# Fitting a minibinder to SRP19

The binder covers a surface of strands, loops and helices where lysines and arginines lie among valine, proline, methionine and aromatic side chains. This surface belongs to the signal recognition particle 19 kDa protein (SRP19) of a flowering plant.

Target sequence: MNGEVPNIKKWVVFYPVYINSKKTVAEGRRISLAKACENPTCVEIADCCNHLKVPNAIEIDKAYPRDFMQRGRVRVQLKKEDGTLWNPAISSRKQLMLQVAELVPRHPGRTKKQEAPSTSSAAAGSSKPGKGGRKKR

Starting binder, a helical design of 64 residues: MELSKKDIELLKKHPGDNEAYEYVVDKFIIKNDGDFDKGEKAFKKYMREKHGSYLVEIYEELNQ

Structure prediction before any mutation:
């Protein structure tokens, strides 16, 4: 039996441009240049949210409203249903942005020297392999 | 700053939809030179004064 599908309409909206050091404030950056990170992706932001232990979901087909070339956003839940925080250090959208921006440069994909991926045809929505449901031991 | 009738109708139609708030609040942030705190404060003040506290209370529940 599947559990309930979460209703993410209430979750905060996190566009990658908000923390992007390669974008100006006029283009959508919402934190200081000194605290921003270079060209963050939705996957990186979601991974950082997982590290911070806050629920999140990627909406890959949603673009920043002021620039349709900036596709993708992450929905993030700051508070549990009872109103308490998932992470006590993250009580607001601003704190979330600052924490994620600090973590992105330390993301495993950035701390290893990688050329541009030649196998980037995989969709961001790829499911987790081999989880559960196996009857064989 | 003033919100268009379209923007107010968007919020009133979908008061629990944080996408609608994000779209509207972003306009206030941009008007305040990308200063998130100033823009958010301006949004809340405008909404309380022009449209009452109800939508601001929902916004705060969703984003604080």
């Amino acid at each position: 039996m599947n559990g309930e599908v979460p209703n993410i309409k209430k979750w905060v909206v996190f566009y990658p441009v908000y923390i992007n050091s390669k974008k100006t404030v006029a283009e959508g950056r919402r934190i200081s240049l000194a605290k921003a990170c270079e060209n963050p992706t939705c996957v990186e932001i979601a991974d950082c949210c997982n590290h911070l232990k806050v629920p999140n979901a990627i909406e890959i087909d949603k673009a920043y409203p002021r620039d349709f070339m900036q596709r993708g956003r992450v929905r993030v839940q700051l508070k549990k249903e009872d109103g308490t925080l998932w992470n006590p250090a993250i009580s607001s959208r601003k704190q979330l942005m600052l924490q994620v921006a600090e973590l992105v440069p330390r993301h495993p994909g950035r701390t290893k020297k990688q050329e541009a991926p030649s196998t980037s045809s995989a969709a961001a929505g790829s499911s987790k392999p081999g989880k559960g449901g196996r009857k064989k031991r | 700053m003033e919100l268009s009738k379209k923007d107010i109708e968007l919020l009133k139609k979908h008061p629990g939809d944080n996408e609608a708030y994000e779209y509207v609040v972003d306009k206030f942030i941009i008007k305040n030179d990308g200063d998130f705190d100033k823009g958010e404060k301006a949004f809340k003040k405008y909404m309380r004064e022009k449209h009452g506290s109800y939508l601001v209370e929902i916004y705060e529940e969703l984003n604080q």

All structures and outcomes here are computed, and none is confirmed by experiment. Each candidate makes substitutions in the working design, the best binder so far, and is compared with it.

## 1. Leu62 and Gln64

Changing leucine 62 to glutamate and glutamine 64 to aspartate is computed to be unfavorable. Both C-terminal positions keep their contacts, with target Lys10 and Lys79 respectively. Elsewhere, binder Asn18 trades a hydrogen bond to the target's Trp11 backbone for contact with Val12, and binder Asn63 leaves target Arg93. The cost may therefore be indirect.

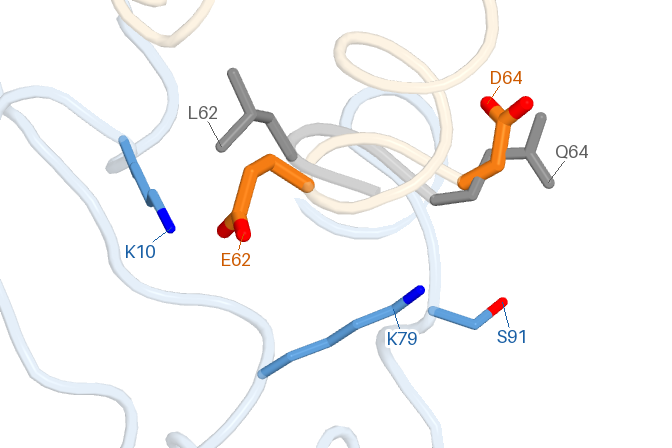
Leucine 62 to glutamate and glutamine 64 to aspartate, with old side chains gray, new ones orange, and target Lys10, Lys79 and Ser91 blue. Here and below, any dashes link polar atoms that lie close in one sampled model; only those that persist from model to model count as bonds in the text.

## 2. Phe36

Phenylalanine 36 to aspartate, in helix 3, scores below the working design. The ring lies against target Arg93, Lys94 and Met97, whereas aspartate forms salt bridges with Arg30 and Arg93. Binder Tyr59 and Asn63 also lose hold of Arg93. Charge pairing apparently cannot replace this nonpolar packing.

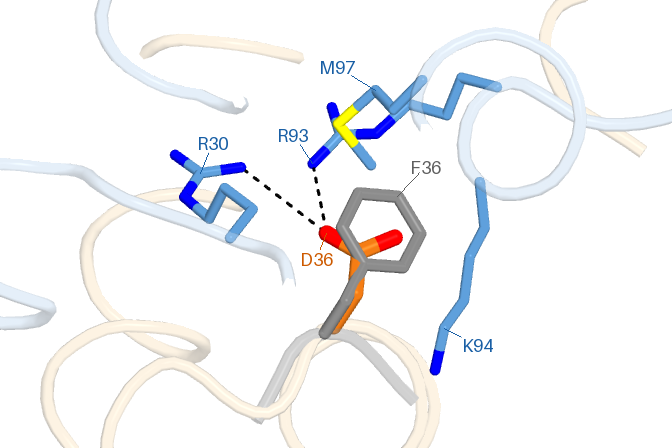
Phenylalanine 36 to aspartate, beside target Arg30, Arg93, Lys94 and Met97.

## 3. Glu22

With glutamate 22 to aspartate, in helix 2, predicted affinity increases. The shorter acid keeps its contacts with target Val13, Tyr18 and Arg93, and adds a salt bridge and a backbone hydrogen bond to Arg30. Binder Phe36 now reaches Arg30 too, suggesting a closer fit. This candidate becomes the working design.

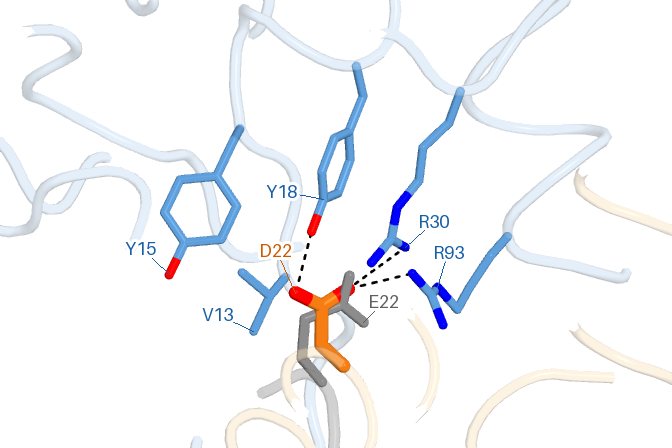
Glutamate 22 to aspartate, among target Val13, Tyr18, Arg30 and Arg93.

## 4. Asp22

Aspartate 22 to asparagine is predicted to be damaging. The amide hydrogen-bonds to target Tyr18 and Arg93 but loses the salt bridges to Arg30 and Arg93. Since the two side chains are similar in size, charge is the likely difference.

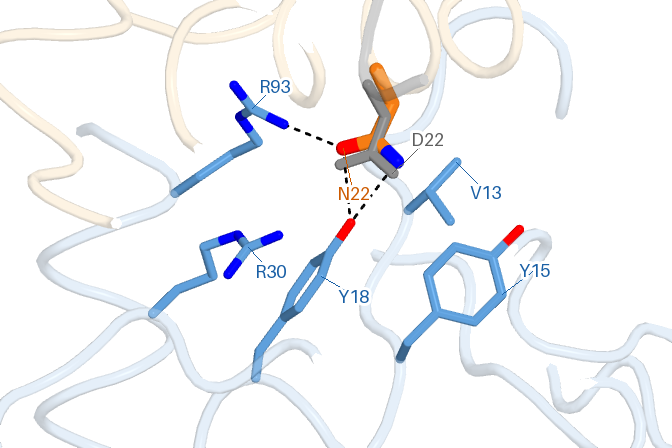
Aspartate 22 to asparagine, with target Tyr18, Arg30 and Arg93.

## 5. Glu19 and Asp22

Glutamate 19 to aspartate, together with aspartate 22 to glutamate, scores far below the working design. In helix 2, Asp19 retains the salt bridge to target Arg73 but no longer lies along it. Glu22 keeps its charge pairs yet loses the backbone hydrogen bond to target Arg30. Backbone bonds from binder Glu61 and Asn63 to target Lys79 and Arg93 also disappear.

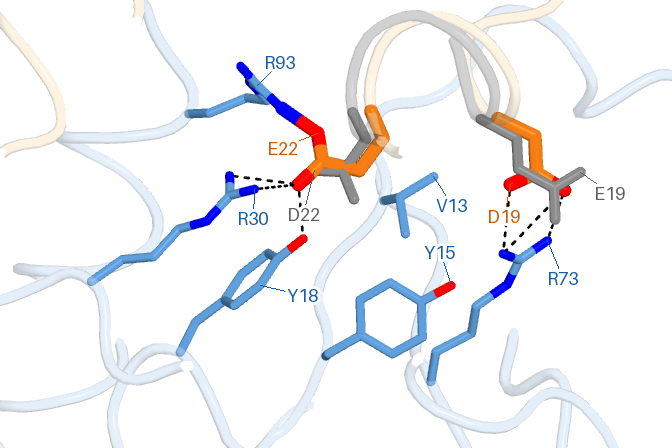
Glutamate 19 to aspartate and aspartate 22 to glutamate, near target Arg30, Arg73 and Arg93.

## 6. Asn63

On changing asparagine 63 to histidine, in helix 4, the modelled interface deteriorates sharply. Asparagine rests against target Arg93, their backbones hydrogen-bonded, while histidine only grazes Val12 and Lys79. Binder Asp22 also loses its hydrogen bond to target Tyr18, so the ring may shift the whole binder.

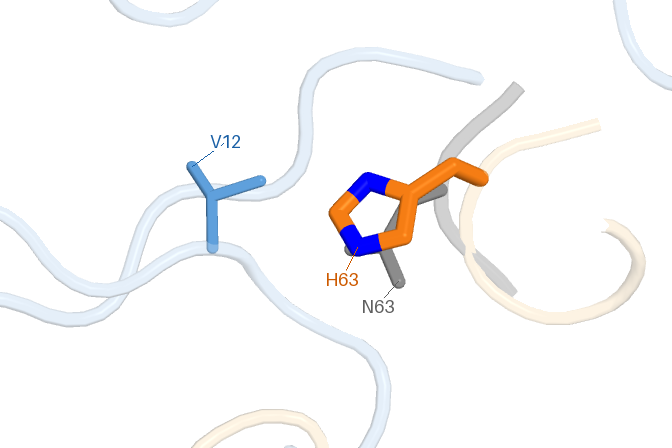
Asparagine 63 to histidine near target Val12, with the old binder laid onto the new pose.

## 7. Glu19

Glutamate 19 to proline is computed to be highly unfavorable. Glutamate pairs with target Arg73, and the variant has no reliable placement on the target. Proline removes the charge and constrains the helix backbone, either of which could matter.

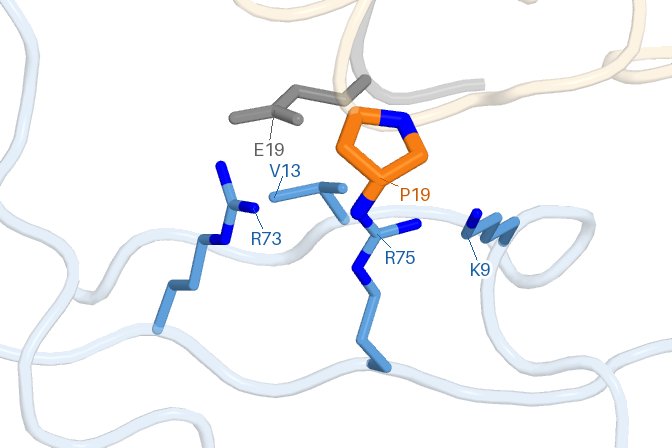
Glutamate 19 to proline, beside target Val13, Arg73 and Arg75.

## 8. Asp17

With aspartate 17 to tyrosine, predicted affinity decreases greatly. This loop aspartate only brushes target Lys9, yet the variant's binding position becomes uncertain. The contacts do not explain so large an effect.

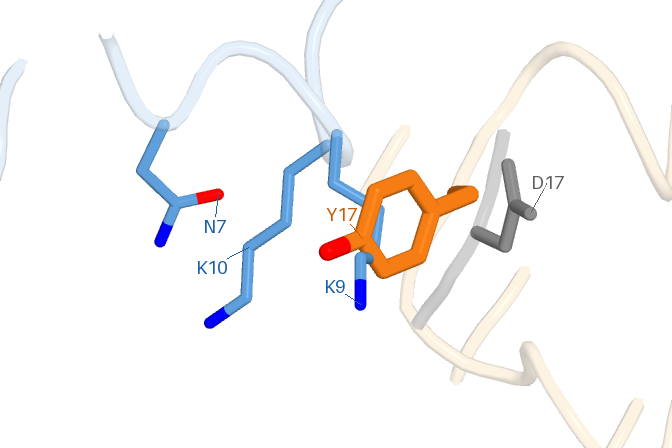
Aspartate 17 to tyrosine, laid onto the earlier pose near target Asn7, Lys9 and Lys10.

## 9. Ile30 and Gln64

Isoleucine 30 to leucine plus glutamine 64 to leucine is predicted to be severely damaging. Beforehand, Ile30 in helix 2 touches target Arg66, and Gln64 makes a backbone hydrogen bond to target Lys79. The new complex is too uncertain to read, and the two effects cannot be separated.

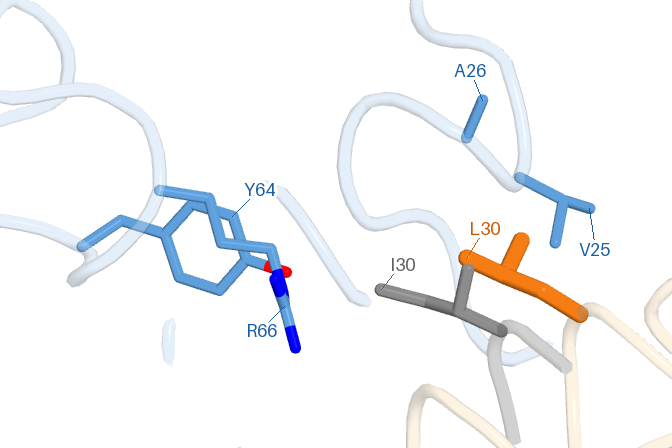
Isoleucine 30 to leucine, with target Val25, Tyr64 and Arg66.

## 10. Tyr23

Tyrosine 23 to phenylalanine, in helix 2, scores far below the working design. Tyrosine sits against target Pro65, a common pairing for aromatic rings. Only the hydroxyl is removed, yet no dependable complex emerges, a result the packing contact does not account for.

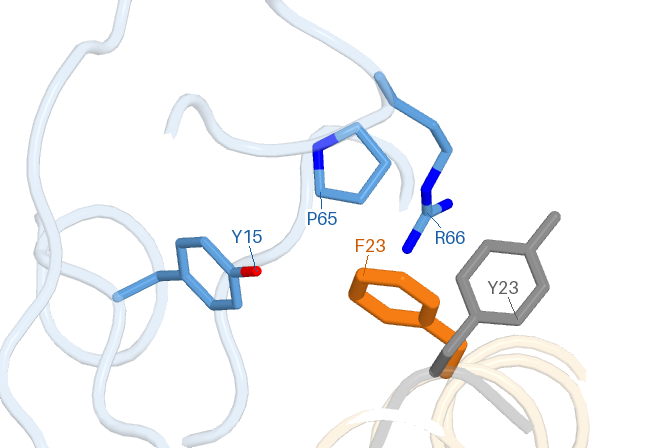
Tyrosine 23 to phenylalanine, beside target Tyr15, Pro65 and Arg66.

## 11. Phe36 and Asp37

Phenylalanine 36 to leucine with aspartate 37 to proline is computed to be strongly unfavorable. The pair removes both the ring that covers target Arg30, Arg93, Lys94 and Met97 and the acid that pairs with Lys94. Proline might also disturb helix 3, but the variant cannot be placed with confidence.

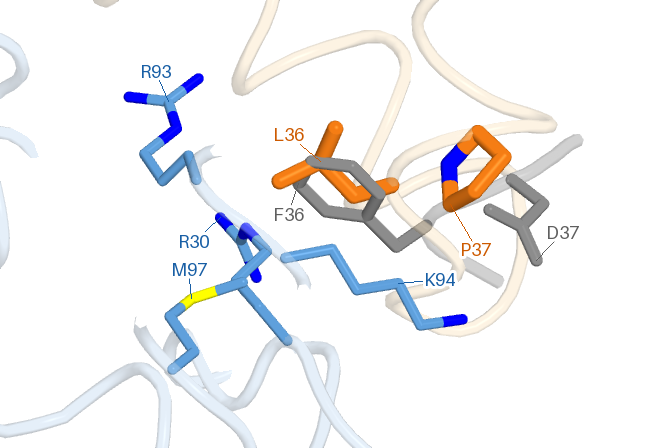
Phenylalanine 36 to leucine and aspartate 37 to proline, near target Arg93, Lys94 and Met97.

## 12. Asp22

After aspartate 22 to tyrosine, the modelled interface deteriorates drastically. No trustworthy pose remains. A bulky neutral ring probably fits poorly where the small acid meets target Tyr18, Arg30 and Arg93.

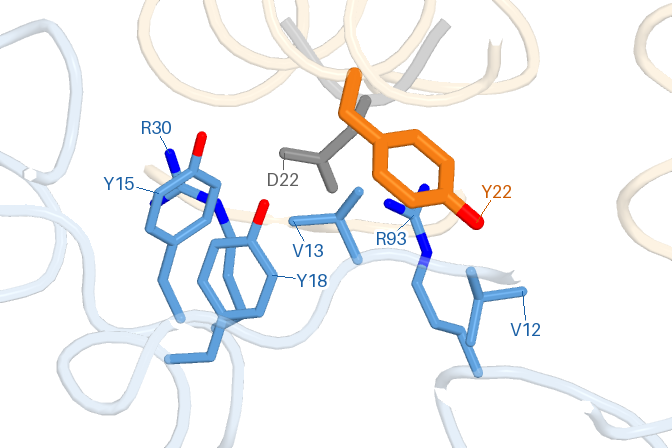
Aspartate 22 to tyrosine, among target Val13, Tyr18, Arg30 and Arg93.

## 13. Asp17 and Glu19

Aspartate 17 to alanine and glutamate 19 to lysine are together predicted to be very damaging. The binder's placement is unresolved. Lysine could be repelled by target Arg73, the glutamate's former partner, although losing Asp17 may contribute as well.

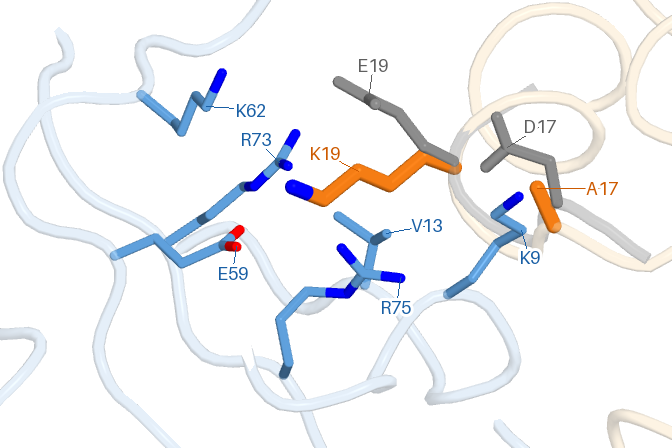
Aspartate 17 to alanine and glutamate 19 to lysine, laid onto the earlier pose near target Lys9, Arg73 and Arg75.

## 14. Gly16 and Ile30

Glycine 16 to glutamate with isoleucine 30 to valine scores above the working design. The loop glycine hardly reaches target Lys9 and Lys10, whereas glutamate lies along Lys10 and forms a salt bridge with it. Valine, branched like isoleucine, preserves contact with target Arg66. The new charge pair is a plausible cause, though neither substitution is tested alone. Both are carried forward.

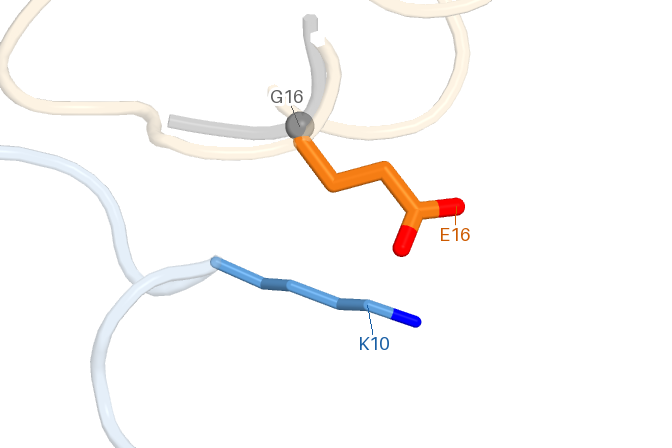
Glycine 16 to glutamate, beside target Lys10.

## 15. Glu19 and Tyr59

With glutamate 19 to phenylalanine and tyrosine 59 to lysine, predicted affinity decreases steeply. The acid that pairs with target Arg73 is gone, and the new pose is unreliable. Tyr59, in helix 4, only skims target Arg93 beforehand, but its replacement may also matter.

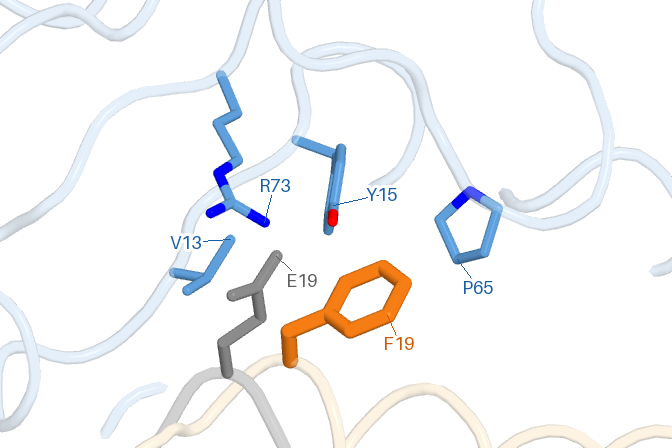
Glutamate 19 to phenylalanine, with target Val13, Tyr15, Pro65 and Arg73.

## 16. Asp22 and Val30

Aspartate 22 to glutamate plus valine 30 to alanine is computed to be very unfavorable. Alanine scarcely reaches target Arg66, binder Phe36 leaves target Met97, and helix 4 loses backbone bonds to target Lys79 and Arg93. Glu22 does form a salt bridge to target Arg30, which Asp22 lacks in the current working design. That bridge alone is therefore unlikely to explain the earlier preference for aspartate.

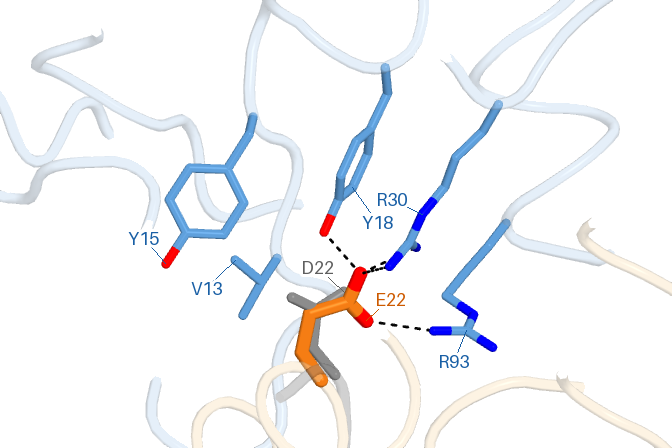
Aspartate 22 to glutamate, near target Tyr18, Arg30 and Arg93.

## 17. Glu60 and Asn63

Glutamate 60 to aspartate with asparagine 63 to histidine, both in helix 4, scores far below the working design. Position 60 gives up a marginal contact with target Lys79, and His63 loses the packing and backbone bond at target Arg93. Binder Asp22 parts from target Val13 and Tyr18. The resemblance to candidate 6 suggests histidine could suffice for the loss.

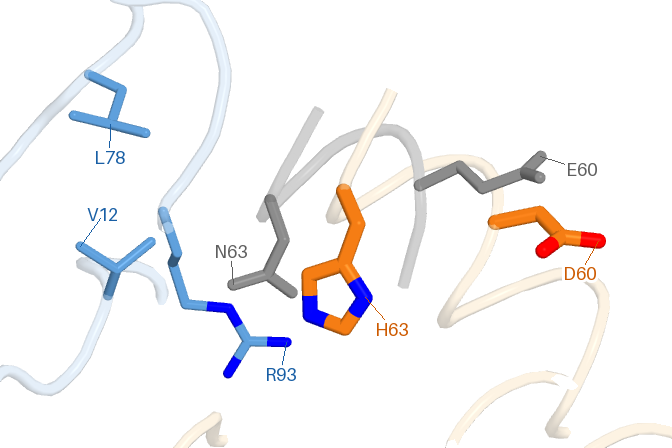
Glutamate 60 to aspartate and asparagine 63 to histidine, with target Val12, Leu78 and Arg93.

## 18. Tyr23

Tyrosine 23 to lysine is predicted to be highly damaging. Lysine still touches target Pro65, but binder Val30 loses target Arg66, while binder Asp22 regains a backbone bond to target Arg30. Taken with the phenylalanine result, this suggests that the position needs the complete tyrosine side chain.

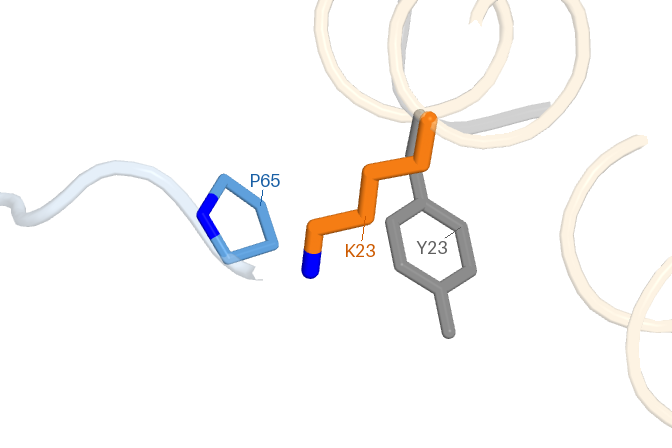
Tyrosine 23 to lysine, against target Pro65.

## 19. Asp37

With aspartate 37 to tryptophan, in helix 3, the modelled interface deteriorates greatly. Tryptophan stays against target Lys94 but cannot form the salt bridge. Binder Asn63 and Gln64 also lose backbone bonds to target Arg93 and Lys79, so both lost charge and added bulk may be involved.

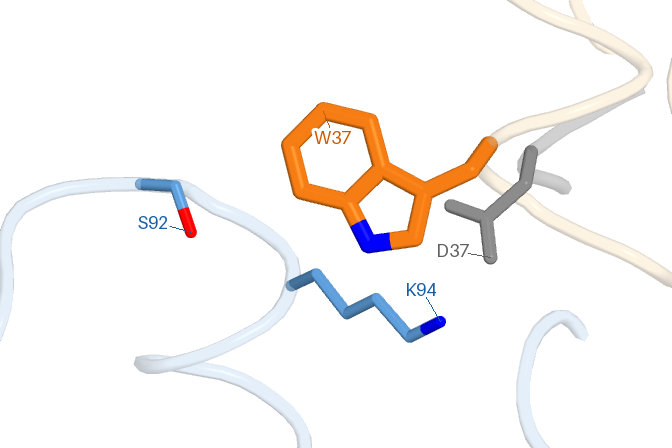
Aspartate 37 to tryptophan, beside target Ser92 and Lys94.

## The final design and what the target favors

The best design is candidate 14, which scores far above the start. It carries glycine 16 to glutamate, glutamate 22 to aspartate and isoleucine 30 to valine, and its interface is predicted with confidence.

Final sequence: MELSKKDIELLKKHPEDNEAYDYVVDKFIVKNDGDFDKGEKAFKKYMREKHGSYLVEIYEELNQ

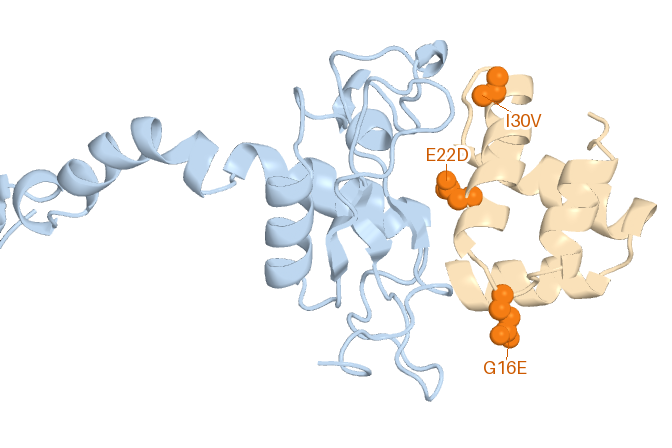
The final complex, with the target pale blue, the binder pale orange and side chains that differ from the start as orange spheres.

The predictions favor acids of suitable length facing the target's basic residues: binder Glu19 at Arg73, Asp22 at Arg93, Asp37 at Lys94 and probably Glu16 at Lys10. They also favor packing, with binder Phe36 across target Arg30, Arg93, Lys94 and Met97, binder Tyr23 on Pro65, and valine or isoleucine at binder position 30 against Arg66.

Binder Asn63 appears to support backbone pairing with target Arg93. Binder Asn18 bonds to the target backbone from Lys9 to Trp11, and binder Asp26 to target Arg30 and Tyr64, although neither position is varied.

The predictions argue against removing the charge at binder positions 19, 22 and 37, lengthening Asp22, replacing Tyr23, or placing tyrosine at 17 or histidine at 63. Even on this basic surface, they disfavor trading the ring of binder Phe36 for an acid.